Client: What chemical problem does this site on the DUF3293 domain-containing protein from Roseobacteraceae pose?

Consultant: Its largely helical surface mixes nonpolar side chains with acidic and basic ones, so a binder must cover the greasy parts without stranding charges away from water. All structures and binding effects here are computed predictions, not measurements.

Client: The target is: MDPSDVSSEKVAAYEATHYQVGSGTDAFVMRVGKFSANLNALFERNEKDCAIFITAFNPLGETQGIEANEEAQSRLYEQLCAITEVVIEGVGADPTGAWPPEASYLALGVDQKMAEHLGRSFRQDVVLWAGADAVPRLLFLR

The starting minibinder is: SEEEEEAMEELGELWSDAHKFLEELGSKTRGEIAEFLVEAGEELEEIIEGLDEEERELQTLLFTQFVENVLKRAAR

Here is the predicted structure of the unmutated complex.
Amino acid sequence: MDPSDVSSEKVAAYEATHYQVGSGTDAFVMRVGKFSANLNALFERNEKDCAIFITAFNPLGETQGIEANEEAQSRLYEQLCAITEVVIEGVGADPTGAWPPEASYLALGVDQKMAEHLGRSFRQDVVLWAGADAVPRLLFLR
Amino acid sequence: SEEEEEAMEELGELWSDAHKFLEELGSKTRGEIAEFLVEAGEELEEIIEGLDEEERELQTLLFTQFVENVLKRAAR
Repeated sequence: MDPSDVSSEKVAAYEATHYQVGSGTDAFVMRVGKFSANLNALFERNEKDCAIFITAFNPLGETQGIEANEEAQSRLYEQLCAITEVVIEGVGADPTGAWPPEASYLALGVDQKMAEHLGRSFRQDVVLWAGADAVPRLLFLR
Repeated sequence: SEEEEEAMEELGELWSDAHKFLEELGSKTRGEIAEFLVEAGEELEEIIEGLDEEERELQTLLFTQFVENVLKRAAR
């Protein structure tokens, strides 16, 4: 195990996180290490075999103002939409409410190498990524 | 750095234009598509000179995927 700069308490927090995808009747939640039948169905419908779940909020894990977060999020969205037709709004949420929800995007067709680059570009400690098995896992970037 | 901040701002404009181009793709001729891709590529090459190596690699990969996305959709 390579802890990098991420503590075991931080890892446990990410593993407890609900990665909410979409809204309304088609919404679903992903968990680290858990097969997602809904993600798998998205893969099949769109003929994709991988996805990233990423936010541009609070780079380096540091809270920043809402305007800065929204500007970064817009930049992330435009880059994702340029490279894939399947980009869905999401939210990373703490089920206990210990920290505020983070607006995020699920983007299909982003392979692991690209996902790692995107995470580093937006200075995130971790991004969530899933391959063809539709089992999301953490990619530690720091 | 000020150079990196300027490059990131220019990147934002480039990807905003690219996203808008994709939204309007059905109205573009093959000549317009080729012109946009060449001009966007030349602009990107200039912008990434102000970025570190990892960001340049990302932007090159993003642009390659964007070109493939455009060409695939245009062939439909």

How do they meet?

Consultant: Through binder helices 1 and 3. The first lies along the target's Tyr77 to Ala82, while the third spans target Ile83 and the helix running from Lys113 to Ser121.

Client: Each step changes the binder and is compared with the parent sequence, the best design so far. What does leucine 62 to aspartate do?

Consultant: It is far less likely to bind, by the model. Leu62 in helix 3 packs against target Gln79, Ile83 and Met114, whereas the variant has no reliable pose. Burying a charge there is probably costly.

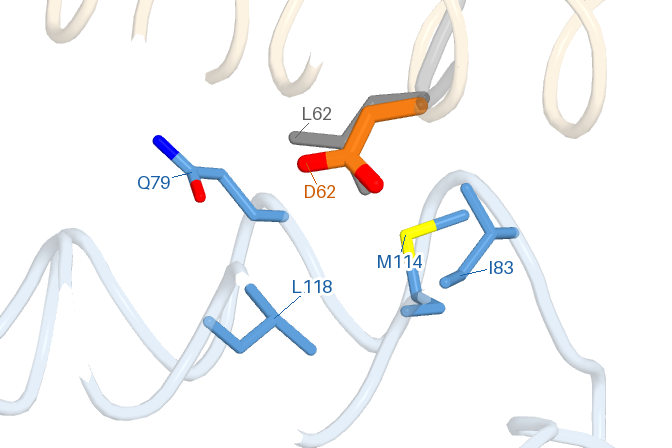
Leucine 62 to aspartate overlaid near target Gln79, Ile83 and Met114, with the old side chain gray, the new orange and the target blue. Only one of the repeated predictions is pictured each time, with dashes for its possible hydrogen bonds; the text goes by what most predictions agree on, which may be fewer bonds.

Client: And glutamate 57 to arginine, leucine 58 to tyrosine and leucine 62 to serine?

Consultant: The trio underperforms badly in silico, with no convincing placement. Glu57 forms a salt bridge with target Lys113, and Leu58 rests on target His117 and Leu118. Reversing that charge or disturbing either leucine could be responsible.

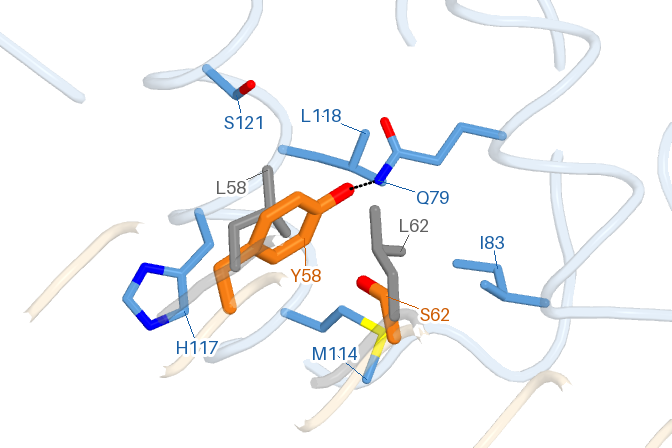
Leucine 58 to tyrosine and leucine 62 to serine near target Ile83, Met114 and His117.

Client: Leucine 62 to alanine with phenylalanine 66 to tyrosine?

Consultant: That is computed to be unfavorable. Ala62 hardly reaches the leucine's partners, suggesting an underfilled space. Tyr66 keeps the contact with target Ala82, but binder Leu22 loses it.

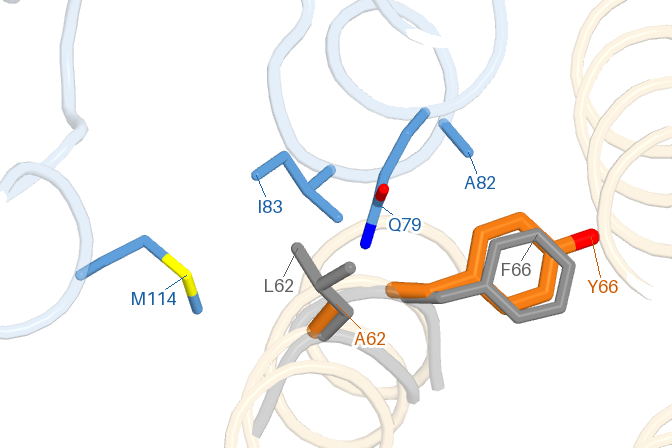
Leucine 62 to alanine and phenylalanine 66 to tyrosine near target Ala82 and Ile83.

Client: What about leucine 62 to phenylalanine with phenylalanine 66 to tryptophan?

Consultant: By the model, binding becomes much less likely, and no dependable pose emerges. Two larger side chains may crowd the area around target Ala82 and Ile83.

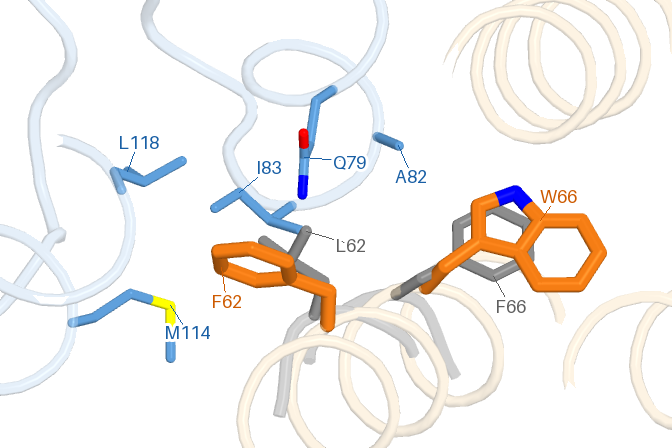
Leucine 62 to phenylalanine and phenylalanine 66 to tryptophan near target Ala82, Ile83 and Met114.

Client: Leucine 62 to asparagine alone?

Consultant: It is computed to be strongly unfavorable, leaving the pose uncertain. Asparagine is neutral and roughly leucine's size, so polarity itself seems poorly tolerated between target Ile83 and Met114.

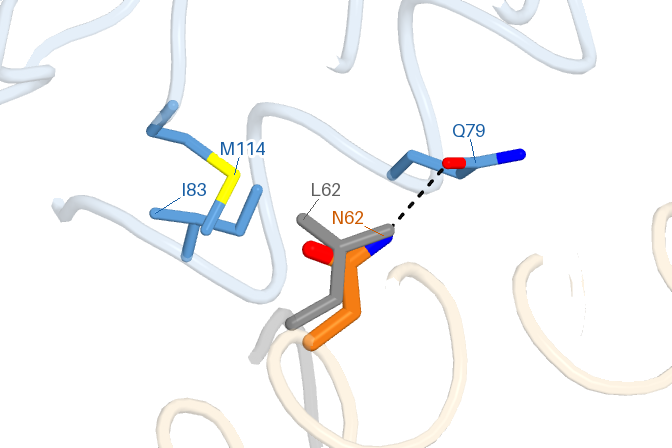
Leucine 62 to asparagine near target Gln79, Ile83 and Met114.

Client: How does leucine 58 to glutamate fare?

Consultant: It underperforms heavily in silico. Packing on target His117 and Leu118 gives way to no trustworthy pose. Despite basic target residues nearby, this spot apparently wants a nonpolar partner.

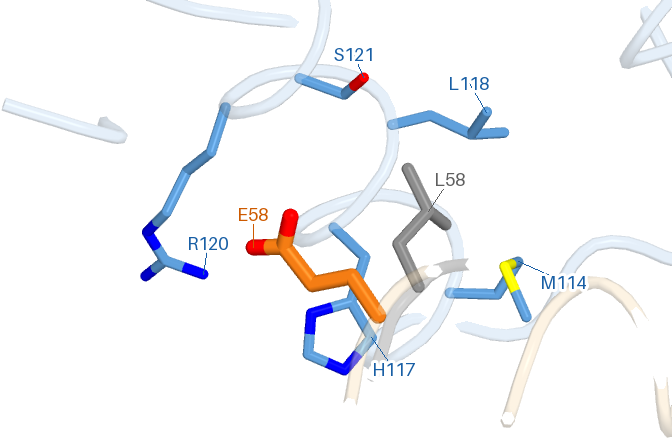
Leucine 58 to glutamate near target His117, Leu118 and Arg120.

Client: Leucine 61 to phenylalanine?

Consultant: The model makes this far less likely to bind. Leu61 lies against target Met114, while the variant cannot be placed with confidence. A rigid ring may not fit where a more flexible chain does.

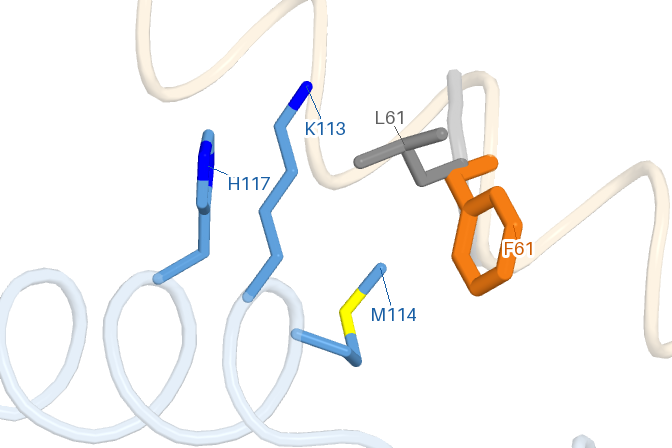
Leucine 61 to phenylalanine near target Lys113, Met114 and His117.

Client: Glycine 12 to alanine?

Consultant: This greatly outperforms the parent sequence in silico and is carried forward. Gly12 in helix 1 only grazes target Arg75 and Glu78, whereas Ala12 packs on Arg75. The methyl probably fills a gap, and alanine also favors helix formation.

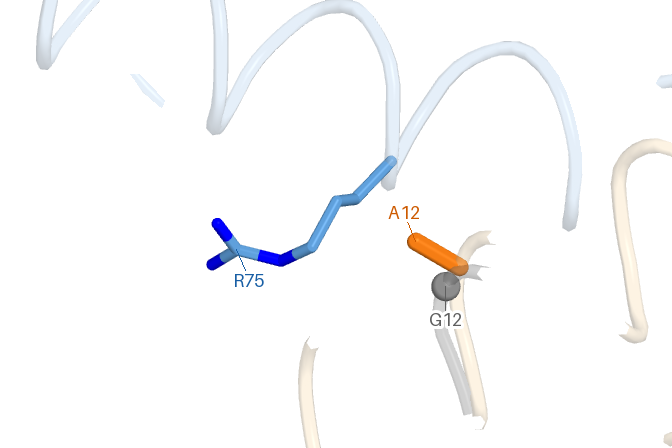
Glycine 12 to alanine beside target Arg75.

Client: Serine 16 to alanine, alanine 40 to serine and leucine 71 to lysine?

Consultant: They are computed to be about neutral and are not kept. Binder position 16 touches target Glu78 either way, and the other two make no lasting target contact.

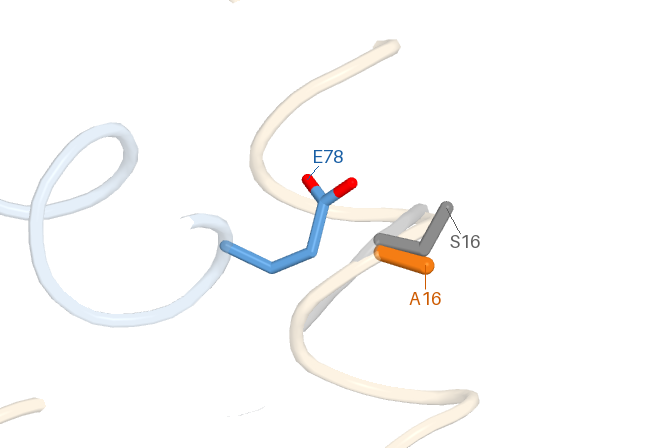
Serine 16 to alanine beside target Glu78.

Client: Leucine 22 to phenylalanine with asparagine 69 to valine?

Consultant: The pair is computed to be very unfavorable. Binder position 22 shifts from target Ala82 to Glu85, and Val69 trades a hydrogen bond to Ala82's backbone for packing on target Ile83. Either loss could matter.

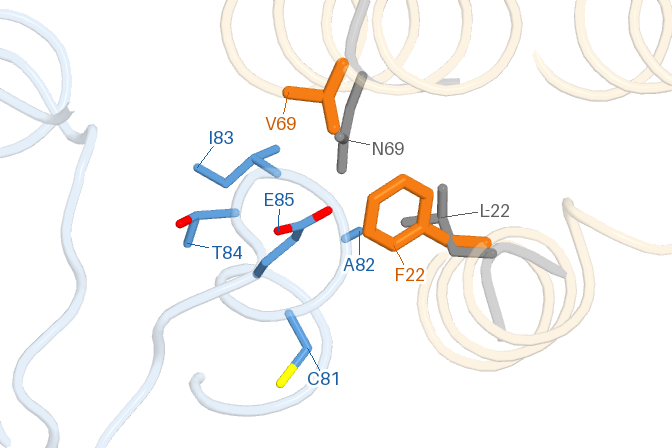
Leucine 22 to phenylalanine and asparagine 69 to valine near target Ala82, Ile83 and Glu85.

Client: Glutamate 54 to aspartate with leucine 61 to arginine?

Consultant: This version is more likely to bind, by the model, and becomes the parent sequence. Asp54 keeps the salt bridge to target Arg120 and adds a hydrogen bond to target His117. Arg61 packs on target Lys113 despite their like charges, where Leu61 now only brushes the surface. Neither change can take sole credit.

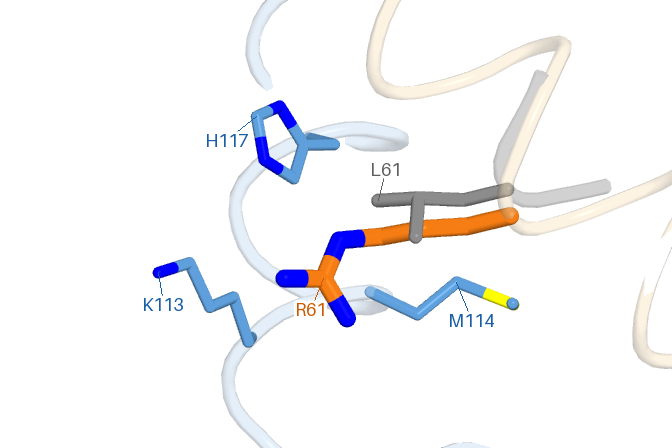
Leucine 61 to arginine near target Lys113, Met114 and His117.

Client: Leucine 62 to methionine with phenylalanine 66 to valine?

Consultant: In silico, it underperforms by a wide margin. Met62 exchanges target Gln79 for His117, and Val66 adds target Ile83. New contacts appear elsewhere, but binder Ala12 leaves target Arg75 and binder Trp15 leaves target Glu78 and Ala82, suggesting that helix 1 is unseated.

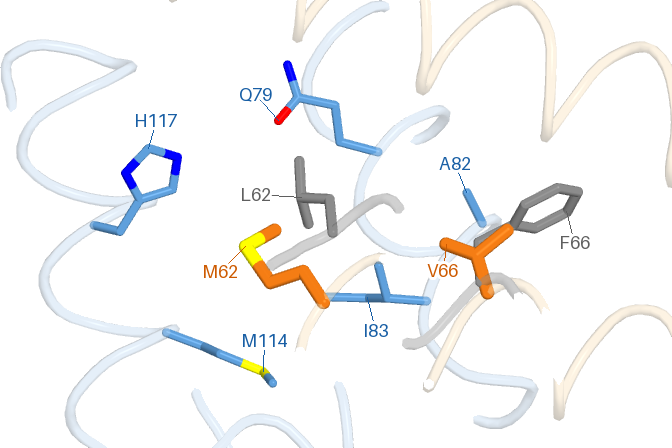
Leucine 62 to methionine and phenylalanine 66 to valine near target Ala82, Ile83 and Met114.

Client: Serine 16 to alanine by itself?

Consultant: It performs about equally in silico and is not adopted. Both side chains meet target Glu78, so the hydroxyl seems dispensable.

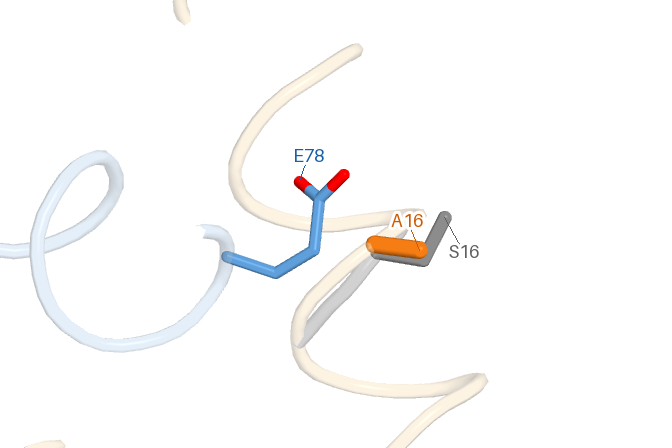
Serine 16 to alanine next to target Glu78.

Client: Arginine 61 to glutamate, leucine 62 to asparagine and arginine 73 to lysine?

Consultant: Binding is far less likely, by the model. No credible pose preserves their former contacts, including Arg73's with target Glu85. Asn62 alone has a similar effect, so this says little about the other two.

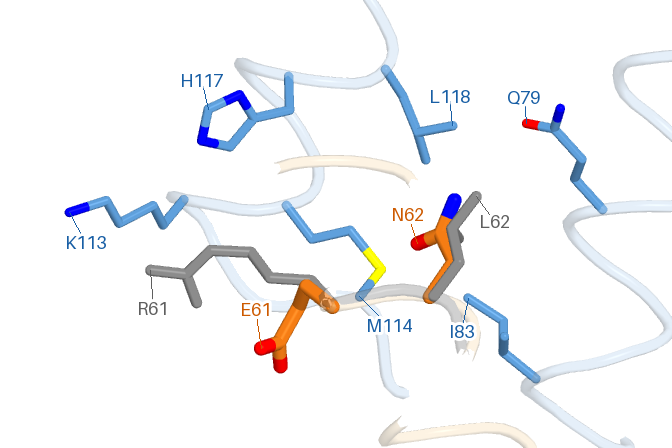
Arginine 61 to glutamate and leucine 62 to asparagine overlaid near target Ile83, Lys113 and Met114.

Client: Glutamate 43 to arginine, asparagine 69 to leucine and arginine 73 to methionine?

Consultant: The set is computed to be favorable, and all three are kept. Leu69 gives up the hydrogen bond to target Ala82 but covers target Ile83, Thr84 and Glu85. Met73 still rests on Glu85, and binder position 43 has no steady target contact. Broader packing may explain the gain, and the hydrogen bond looks expendable.

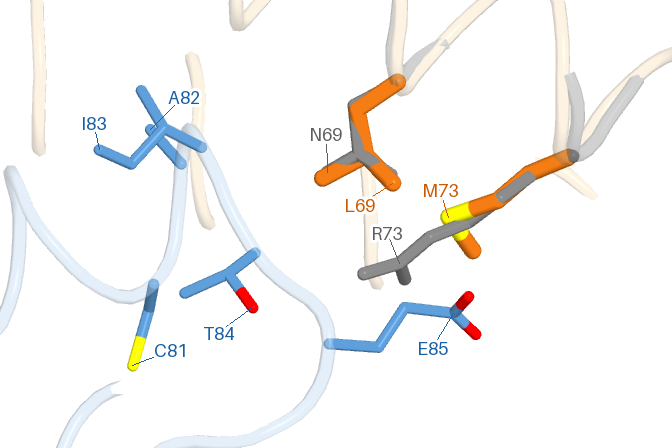
Asparagine 69 to leucine and arginine 73 to methionine near target Ile83, Thr84 and Glu85.

Client: Arginine 61 to aspartate?

Consultant: It underperforms sharply in silico. Arg61 packs on target Lys113 and Met114, but Asp61 holds no contact and the binder sits differently. An acid might seem suited to lysine, yet this short one probably lacks the necessary hydrocarbon reach.

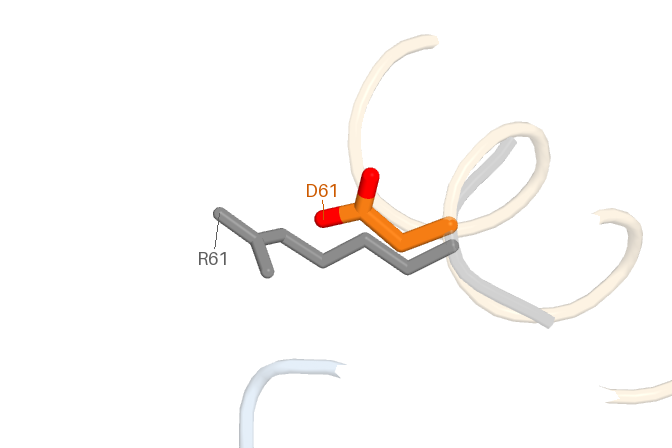
Arginine 61 to aspartate, with the two binders overlaid.

Client: Glutamate 55 to aspartate, arginine 61 to glutamate and leucine 62 to tyrosine?

Consultant: Together they are computed to be highly unfavorable. Binder position 55 loses its hydrogen bond to target Ser121, and the pose shifts: Glu61 meets target Ile66, while Tyr62 meets target Thr63 and Pro100. These contacts apparently cannot replace the original ones.

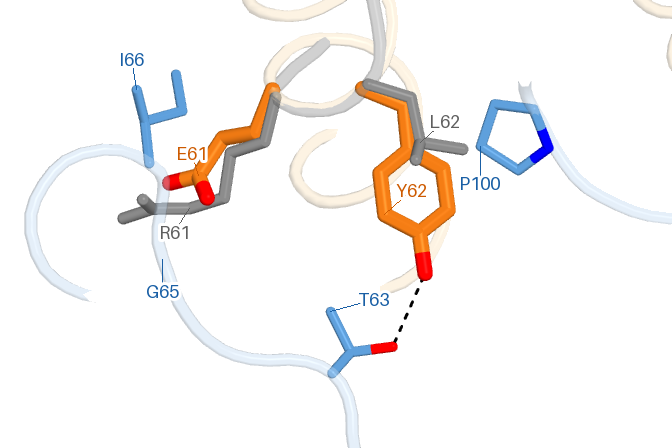
Arginine 61 to glutamate and leucine 62 to tyrosine overlaid near target Thr63, Ile66 and Pro100.

Client: Serine 16 to alanine, glutamate 45 to alanine and arginine 61 to leucine?

Consultant: The variant is about as likely to bind, by the model, so the parent sequence stays. Ala16 packs on target Glu78, and binder position 45 has no stable contact. Leu61 touches target Lys113, which regains its salt bridge with binder Glu57. Arginine's charge therefore seems unnecessary.

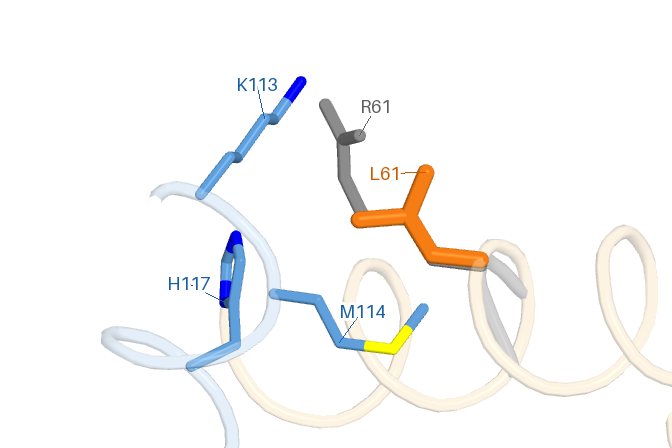
Arginine 61 to leucine near target Lys113, Met114 and His117.

Client: Glutamate 57 to threonine, arginine 61 to glutamine and phenylalanine 66 to valine?

Consultant: That underperforms in silico. In an altered pose, binder positions 57 and 61 lose target His117, Lys113 and Met114, and Val66 leaves target Ala82 to skim Pro100 and Pro101. Three smaller side chains may hold too little surface.

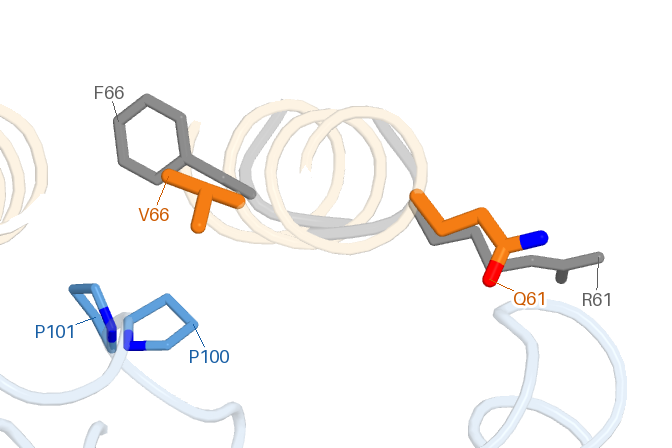
Arginine 61 to glutamine and phenylalanine 66 to valine overlaid near target Pro100 and Pro101.

Client: Which design is best overall?

Consultant: The one carrying Ala12, Arg43, Asp54, Arg61, Leu69 and Met73. By the model, it is far more likely to bind than the starting design, and its interface is confidently predicted.

Its sequence is: SEEEEEAMEELAELWSDAHKFLEELGSKTRGEIAEFLVEAGERLEEIIEGLDEDERELQTRLFTQFVELVLKMAAR

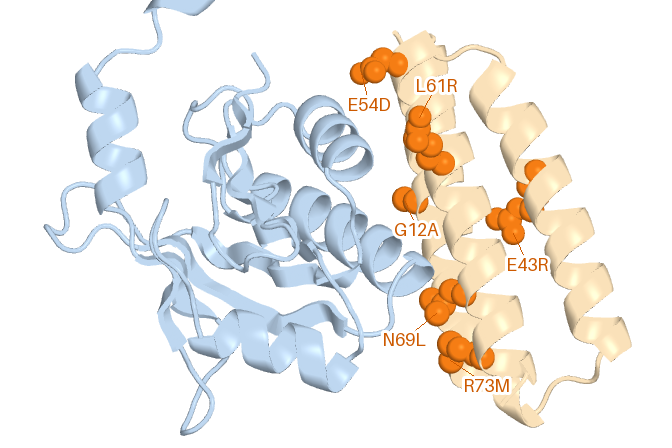
The final complex, with the target pale blue, the binder pale orange and the changed side chains as orange spheres.

Client: So what does this target want?

Consultant: The predictions favor a nonpolar center, with binder Leu58 on target His117 and Leu118, and binder Leu62 between target Gln79, Ile83 and Met114. Binder Trp15, Leu22 and Phe66 surround target Ala82, and Ala12 is preferred over glycine against target Arg75. Binder position 61 appears to need a flexible hydrocarbon stretch, from arginine or leucine.

At the edges, the favored design pairs Asp54 with target His117 and Arg120, and lays Leu69 and Met73 along the target's Ile83 to Glu85 stretch, although those changes come only in combinations.

The predictions argue against glutamate at binder position 58, phenylalanine or aspartate at 61, and polar side chains at 62. Every step replacing Leu62 scores as unfavorable, though most include other changes, so leucine is the best-supported choice there.